The target is the medium/long-chain acyl-CoA thioesterase YigI.

Target sequence: MDMTELGRQVLASQPFSVKLGAELLRLEDGEAELKLPLTRDLLQQHGYAHGGVVSYLADNALTFAGGSALGPDVLTAEFKINYMKGARGEALLARAHTLNSGRRMAVVQCTVYAIQNSGEEVPCAVAQGTIVTRT

Starting nanobody, numbered sequentially rather than by an antibody scheme: EVKLVESGGGLVQPGGSLRLSCAASGSTSRLFLMGWYRQTPGKQRDLVADILIGGYAKYGDSVKGRFTISRDNTKNTVYLQMNSLKPEDTAVYYCYGLDGRLKKYWGQGTQVTVSS

Here is the predicted structure of the unmutated complex.
Amino acid sequence: MDMTELGRQVLASQPFSVKLGAELLRLEDGEAELKLPLTRDLLQQHGYAHGGVVSYLADNALTFAGGSALGPDVLTAEFKINYMKGARGEALLARAHTLNSGRRMAVVQCTVYAIQNSGEEVPCAVAQGTIVTRT
Amino acid sequence: EVKLVESGGGLVQPGGSLRLSCAASGSTSRLFLMGWYRQTPGKQRDLVADILIGGYAKYGDSVKGRFTISRDNTKNTVYLQMNSLKPEDTAVYYCYGLDGRLKKYWGQGTQVTVSS
Repeated sequence: MDMTELGRQVLASQPFSVKLGAELLRLEDGEAELKLPLTRDLLQQHGYAHGGVVSYLADNALTFAGGSALGPDVLTAEFKINYMKGARGEALLARAHTLNSGRRMAVVQCTVYAIQNSGEEVPCAVAQGTIVTRT
Repeated sequence: EVKLVESGGGLVQPGGSLRLSCAASGSTSRLFLMGWYRQTPGKQRDLVADILIGGYAKYGDSVKGRFTISRDNTKNTVYLQMNSLKPEDTAVYYCYGLDGRLKKYWGQGTQVTVSS
């Protein structure tokens, strides 16, 4: 079983992620890519992706990336997000990579993009967080 | 070192039931994933079912609806309830485990034979 296959199984085990329709595109060596198709249910009142949805995707991407560095039994201890731009498009894409990892802790960075019909990726948020082993 | 010990295999008639158990022993913490693969002579091992530590189960297509996997994390034990058994289910069943560092563990296997 490879890392991405295990990651997809973990994602499928998360009821909230299943409800939202998140997809794991890549998981390897401290890096993760998650995609979330934007449906009407995920929008805020002005037609942009809800900030909670953007932060969900960043949080989960940070956790997956940190988990690929530390092992799969991890949690987000904390993260900060900066919403740089309203997110509008076909989908959100979060790309996360581990900046540093030790035995029990990883510092991880993530950029969230809005994917356009053309395939263009427009950065809409950046995040950084701390991922820890559960034990 | 973790050791996986299977039990519950045997001979059963078509349409019958068996329950397999696999206990993990050793000084390690709980396994992140536990499950079952099976192998017939001359073929590769196929996934039967596995289950994450949180209880999320996955099944191979040929056993879905007939087999149920469960685990007891306090005993580090995984169970496979096999119902509506068919001759095609005849195989050696191997317990499989994955720890929190992604190290793989295999049991020695237990024979299941479905024959009239």

Nothing here is measured: all structures and effects on binding are a model's predictions.

The first variant changes the nanobody's leucine 33 to asparagine and arginine 101 to aspartate, and is predicted to be very harmful relative to the starting design, the initial reference. Leu33, in CDR1, only grazes the target's Met1 and Gln9, and Arg101, in CDR3, only grazes its Arg103. The variant has no reliably modelled pose. Such faint contacts do not explain this, and neither mutation can be singled out.

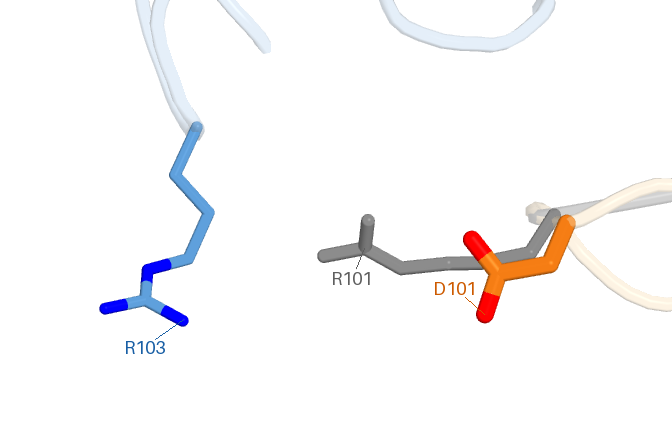
Arginine 101 to aspartate near target Arg103, overlaid on the reference pose, with the old side chain gray, the new one orange and target residues blue. These views use one predicted model apiece and draw its polar contacts as dashes; the description keeps to bonds found in a majority of the models.

Mutating aspartate 50 to leucine and leucine 52 to aspartate, both in CDR2, is also predicted to be very harmful. In the reference, Asp50 hydrogen-bonds to the target's Gln9, while Leu52 lies against Gln9 and Val10 of the same helix. The exchange removes a hydrogen-bonding group and brings a charge to a partly nonpolar surface, either of which could explain why no dependable complex emerges.

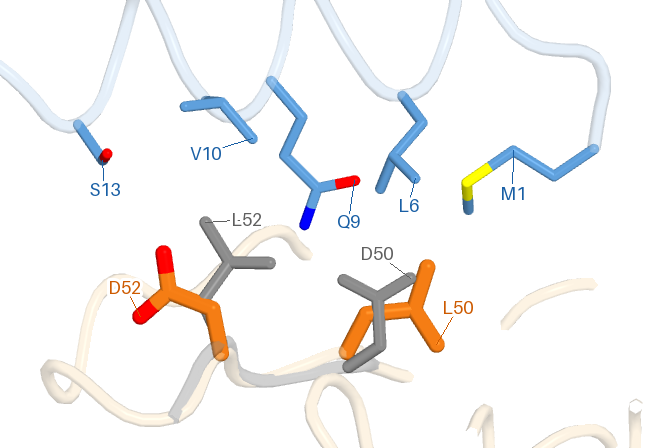
Aspartate 50 to leucine and leucine 52 to aspartate, overlaid on the reference pose near target Gln9 and Val10.

For leucine 52 to proline with tyrosine 56 to serine, the predicted effect is severely harmful. The nanobody's Tyr56 covers Gln9, Ala12 and Ser13 of the target, extending the patch made by Leu52. Serine offers far less surface and proline constrains the backbone, so both could contribute to the loss of a defined pose.

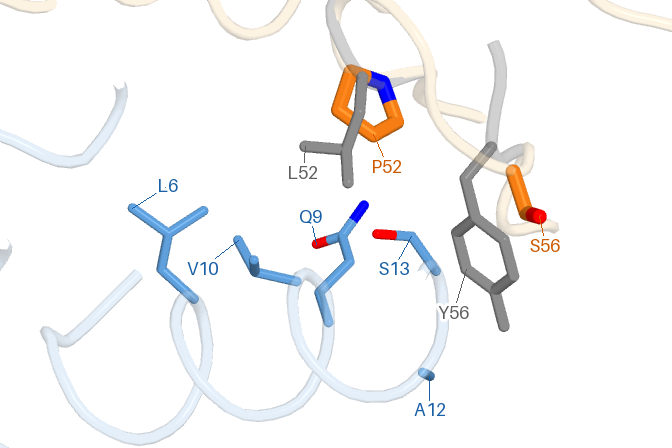
Leucine 52 to proline and tyrosine 56 to serine, overlaid on the reference pose near target Gln9, Val10, Ala12 and Ser13.

In CDR1, phenylalanine 32 to glutamine with leucine 33 to valine is predicted to be strongly harmful. The Phe32 ring spans the target's helical Leu6 and Val10 and its loop residues Pro72 and Asp73. The variant cannot be placed with confidence. A flexible, polar glutamine is plausibly a poor substitute for that ring, although Val33 may share responsibility.

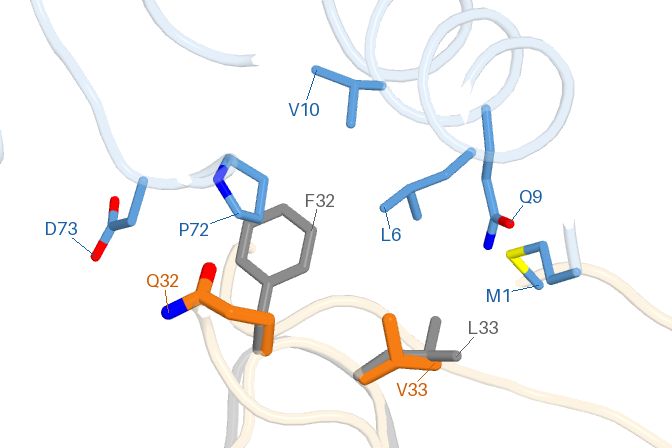
Phenylalanine 32 to glutamine and leucine 33 to valine, overlaid on the reference pose near target Leu6, Val10, Pro72 and Asp73.

Leucine 52 to phenylalanine, on its own, is predicted to be very harmful. The side chain facing the target's Gln9 and Val10 stays hydrophobic, yet the pose becomes uncertain. This suggests that shape matters here, and that a broad, rigid ring fits less well than branched leucine.

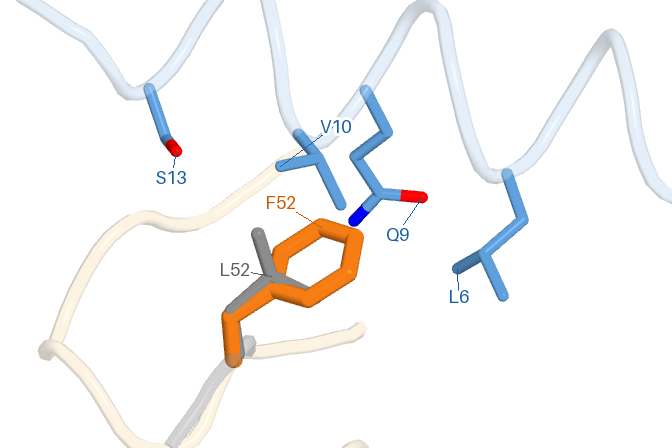
Leucine 52 to phenylalanine, overlaid on the reference pose near target Gln9 and Val10.

Phenylalanine 32 to tyrosine with aspartate 50 to serine is predicted to be helpful, and this variant becomes the reference. Tyr32 retains the target's Val10, Pro72 and Asp73 but no longer rests on Leu6. Ser50 hydrogen-bonds to the target's Gln9 through both side chain and backbone, where aspartate made only the side-chain bond.

Elsewhere, the nanobody's Tyr56 gains a bond from its backbone to Gln9, while its Tyr37 and Arg101 bond to the target backbone at Met1 and Leu70, respectively. Its Lys58 loses a bond to Gln9, and its Arg30 is no longer near the like-charged target Arg134. The richer bonding and reduced repulsion may explain the gain, which belongs to the two mutations jointly.

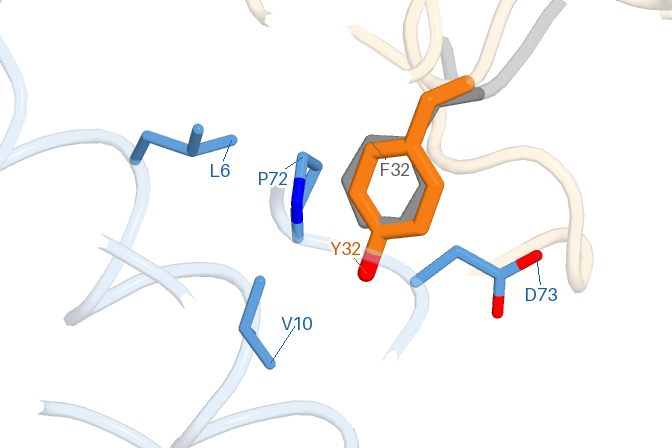
Phenylalanine 32 to tyrosine, with target Leu6, Val10, Pro72 and Asp73.

Changing leucine 52 to serine in this reference is predicted to be highly harmful. No convincing pose remains, probably because a small, polar side chain cannot cover the target's Gln9 and Val10 as leucine does. Together with the phenylalanine result, this points to a narrow tolerance for size.

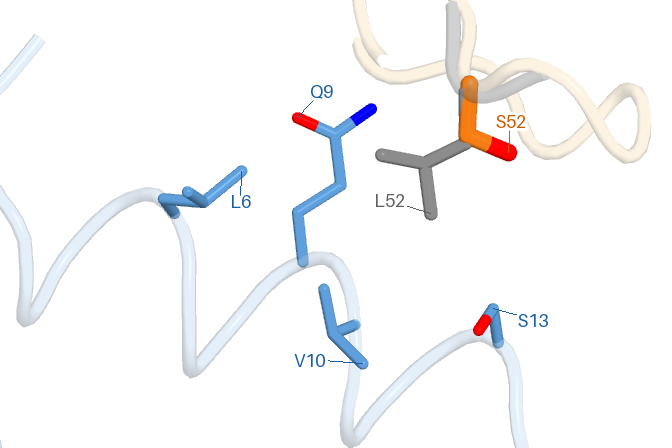
Leucine 52 to serine, overlaid on the reference pose near target Gln9 and Val10.

Tyrosine 32 to leucine combined with serine 50 to aspartate is predicted to be very harmful. The variant gives up the ring lying on the target's Val10, Pro72 and Asp73, along with the serine that bonds twice to Gln9. Its placement is unreliable, and this comparison cannot separate the two losses.

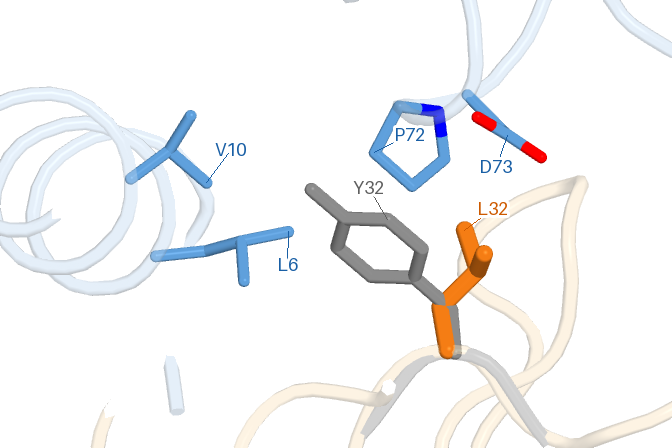
Tyrosine 32 to leucine, overlaid on the reference pose near target Val10, Pro72 and Asp73.

Serine 50 to aspartate alone is likewise predicted to be very harmful. It suffices to unsettle the pose, so the preceding variant says little about Leu32. Aspartate does bond to the target's Gln9 in the starting design, where the nanobody has Phe32. The two positions therefore appear coupled: with Tyr32, the arrangement around Gln9 may leave no room for a larger, charged group.

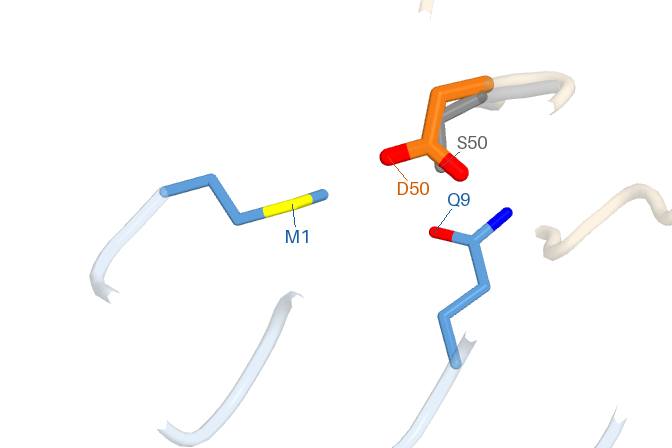
Serine 50 to aspartate, overlaid on the reference pose near target Met1 and Gln9.

Isoleucine 51 to threonine, in CDR2, is predicted to be harmful, though less drastically. Both residues only brush the target's Gln9, but the nanobody's Arg101 loses its bond to the backbone of target Leu70. The local contacts offer no explanation; isoleucine may help support the loop from within.

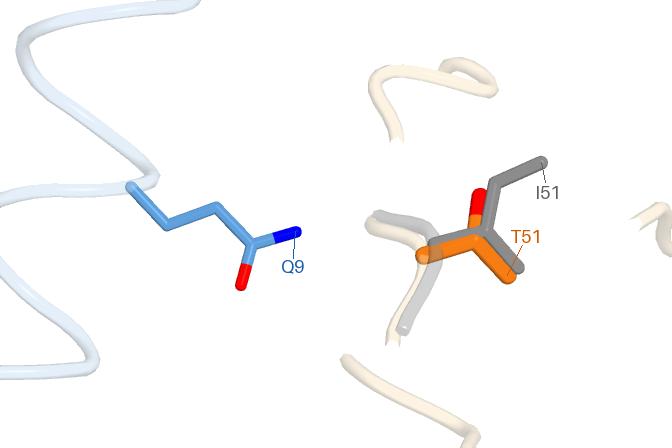
Isoleucine 51 to threonine, with target Gln9.

The prediction for leucine 98 to glutamate, in CDR3, is strongly harmful. Leu98 sits against the target's Leu6, and with glutamate the complex is no longer well defined. A likely reason is that a carboxylate must shed water to occupy this hydrophobic spot and gains little in return.

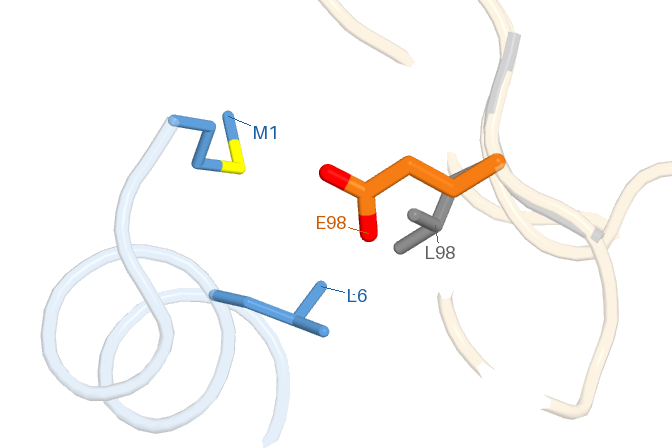
Leucine 98 to glutamate, overlaid on the reference pose near target Met1 and Leu6.

Arginine 101 to serine is predicted to be very harmful. In the reference, Arg101 hydrogen-bonds to the target backbone at Leu70 and Arg103; the variant yields no trustworthy pose. Serine presumably lacks the reach and the multiple donors of arginine, a loss that could also apply to the earlier aspartate.

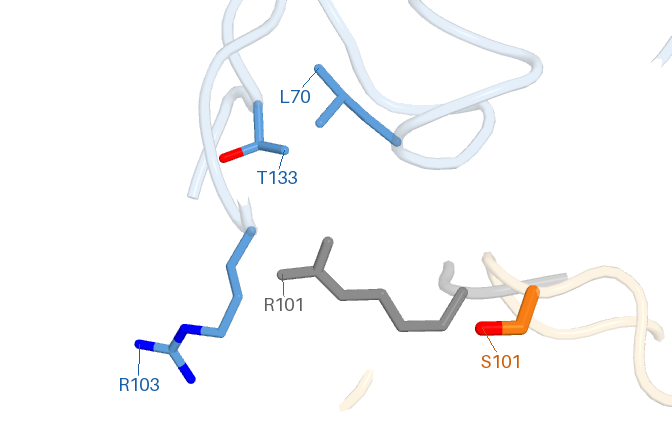
Arginine 101 to serine, with target Leu70, Arg103 and Thr133.

At the neighboring position, glycine 100 to asparagine is predicted to be helpful and is carried into the reference. Glycine lightly touches the target's Leu70, Gly71 and Pro72, and asparagine adds only a faint contact with Asp73. Meanwhile, the nanobody's Arg101 loses its bond to Leu70 and lies near the like-charged target Arg103. These contacts do not account for the gain, though replacing glycine might steady CDR3. The Leu70 bond thus seems dispensable, and its loss is a doubtful explanation for the Thr51 result.

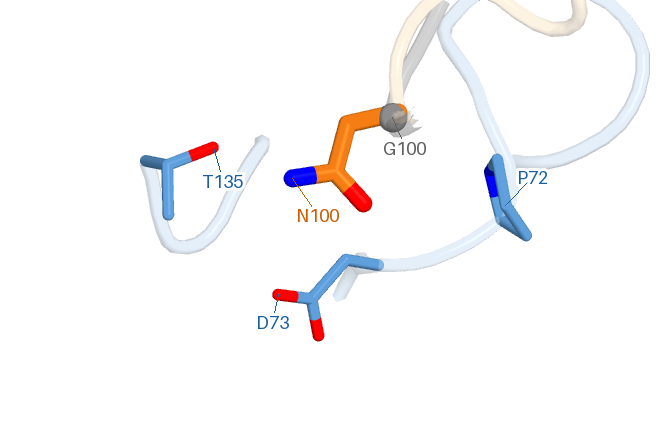
Glycine 100 to asparagine, with target Pro72, Asp73 and Thr135.

Serine 50 to alanine is predicted to be severely harmful. Alanine is similarly small but lacks the hydroxyl that bonds to the target's Gln9, and the model settles on no clear pose. Small size is apparently not enough, and the side-chain hydrogen bond probably matters in itself.

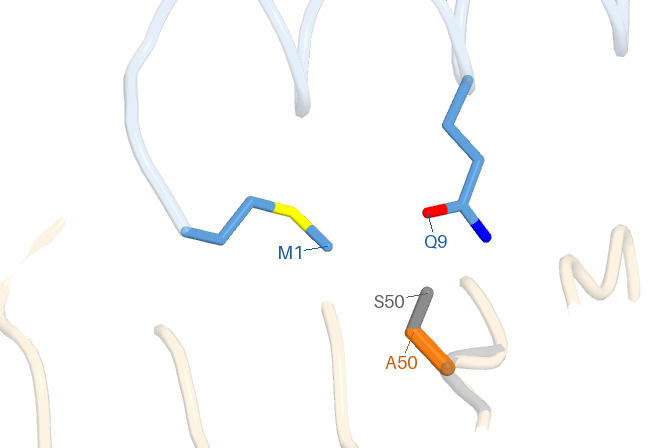
Serine 50 to alanine, overlaid on the reference pose near target Met1 and Gln9.

With leucine 52 to glutamine, the predicted effect is again very harmful, and the pose is uncertain. Glutamine is roughly as large as leucine but brings a polar amide to the target's Gln9 and Val10. Taken together, the substitutions here suggest a need for both leucine's shape and its nonpolar character.

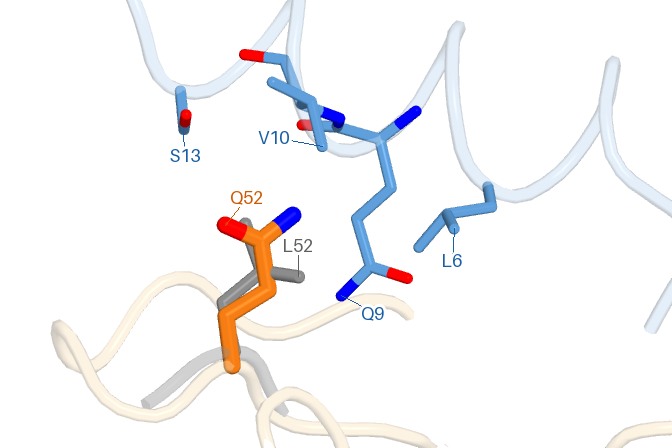
Leucine 52 to glutamine, overlaid on the reference pose near target Gln9 and Val10.

Leucine 102 to phenylalanine, in CDR3, is predicted to be helpful and is kept. Leu102 rests on the target's Gly71 and Pro72. Phe102 preserves both contacts and also reaches Met3, Leu6, Gly67 and Ser68. The ring appears to fill a space between two helical segments and the adjoining loop, burying more nonpolar surface.

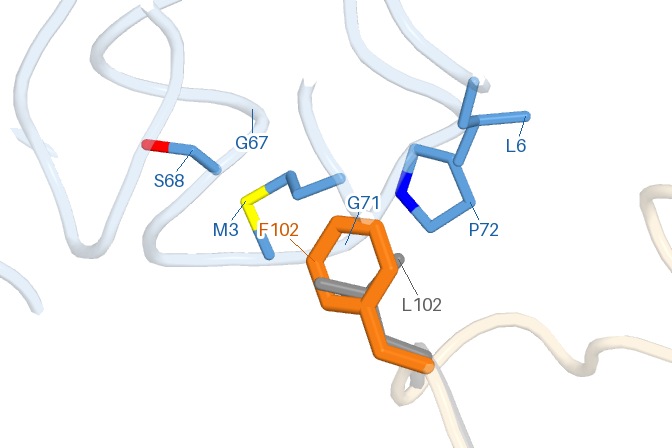
Leucine 102 to phenylalanine, with target Met3, Leu6, Gly67, Ser68, Gly71 and Pro72.

This last variant, carrying Tyr32, Ser50, Asn100 and Phe102, is the best overall. It is predicted to be a large improvement on the start, with a confidently modelled interface.

Final sequence: EVKLVESGGGLVQPGGSLRLSCAASGSTSRLYLMGWYRQTPGKQRDLVASILIGGYAKYGDSVKGRFTISRDNTKNTVYLQMNSLKPEDTAVYYCYGLDNRFKKYWGQGTQVTVSS

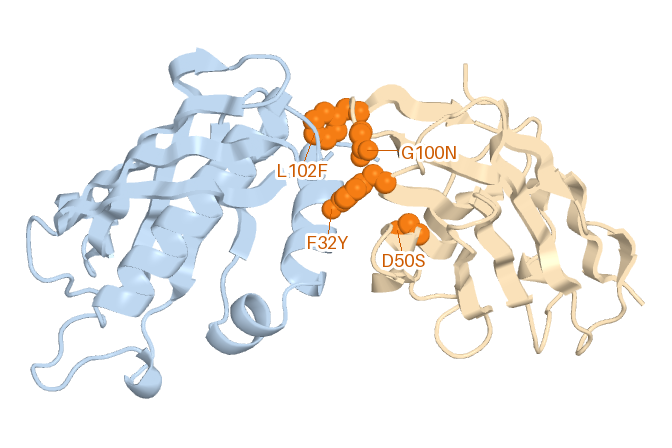
The whole final complex, with the target pale blue, the nanobody pale orange and side chains that differ from the start as orange spheres.

The predictions favor a binder that covers the target's N-terminal helix and the loop around Pro72. Target Gln9 is the polar anchor, served by the nanobody's Ser50 hydroxyl and the backbones of Ser50 and Tyr56, with the Tyr56 ring and Lys58 alongside. The nonpolar surface favors leucine at binder position 52 against Val10, leucine at 98 against Leu6, and an aromatic ring at 102 between Met3, Leu6 and the stretch from Gly67 to Pro72. Tyr32, paired with Ser50, bridges helix and loop, while the nanobody's Leu33, Tyr37 and Tyr96 meet target Met1. Ile51, Asn100 and Arg101 are also preferred in the binder, for reasons the contacts leave less clear.

The predictions argue against making binder position 52 smaller, bulkier or polar, putting a negative charge at 98, or shortening Arg101 to serine. At position 50, they disfavor losing the hydroxyl to alanine, or placing aspartate there when position 32 is tyrosine.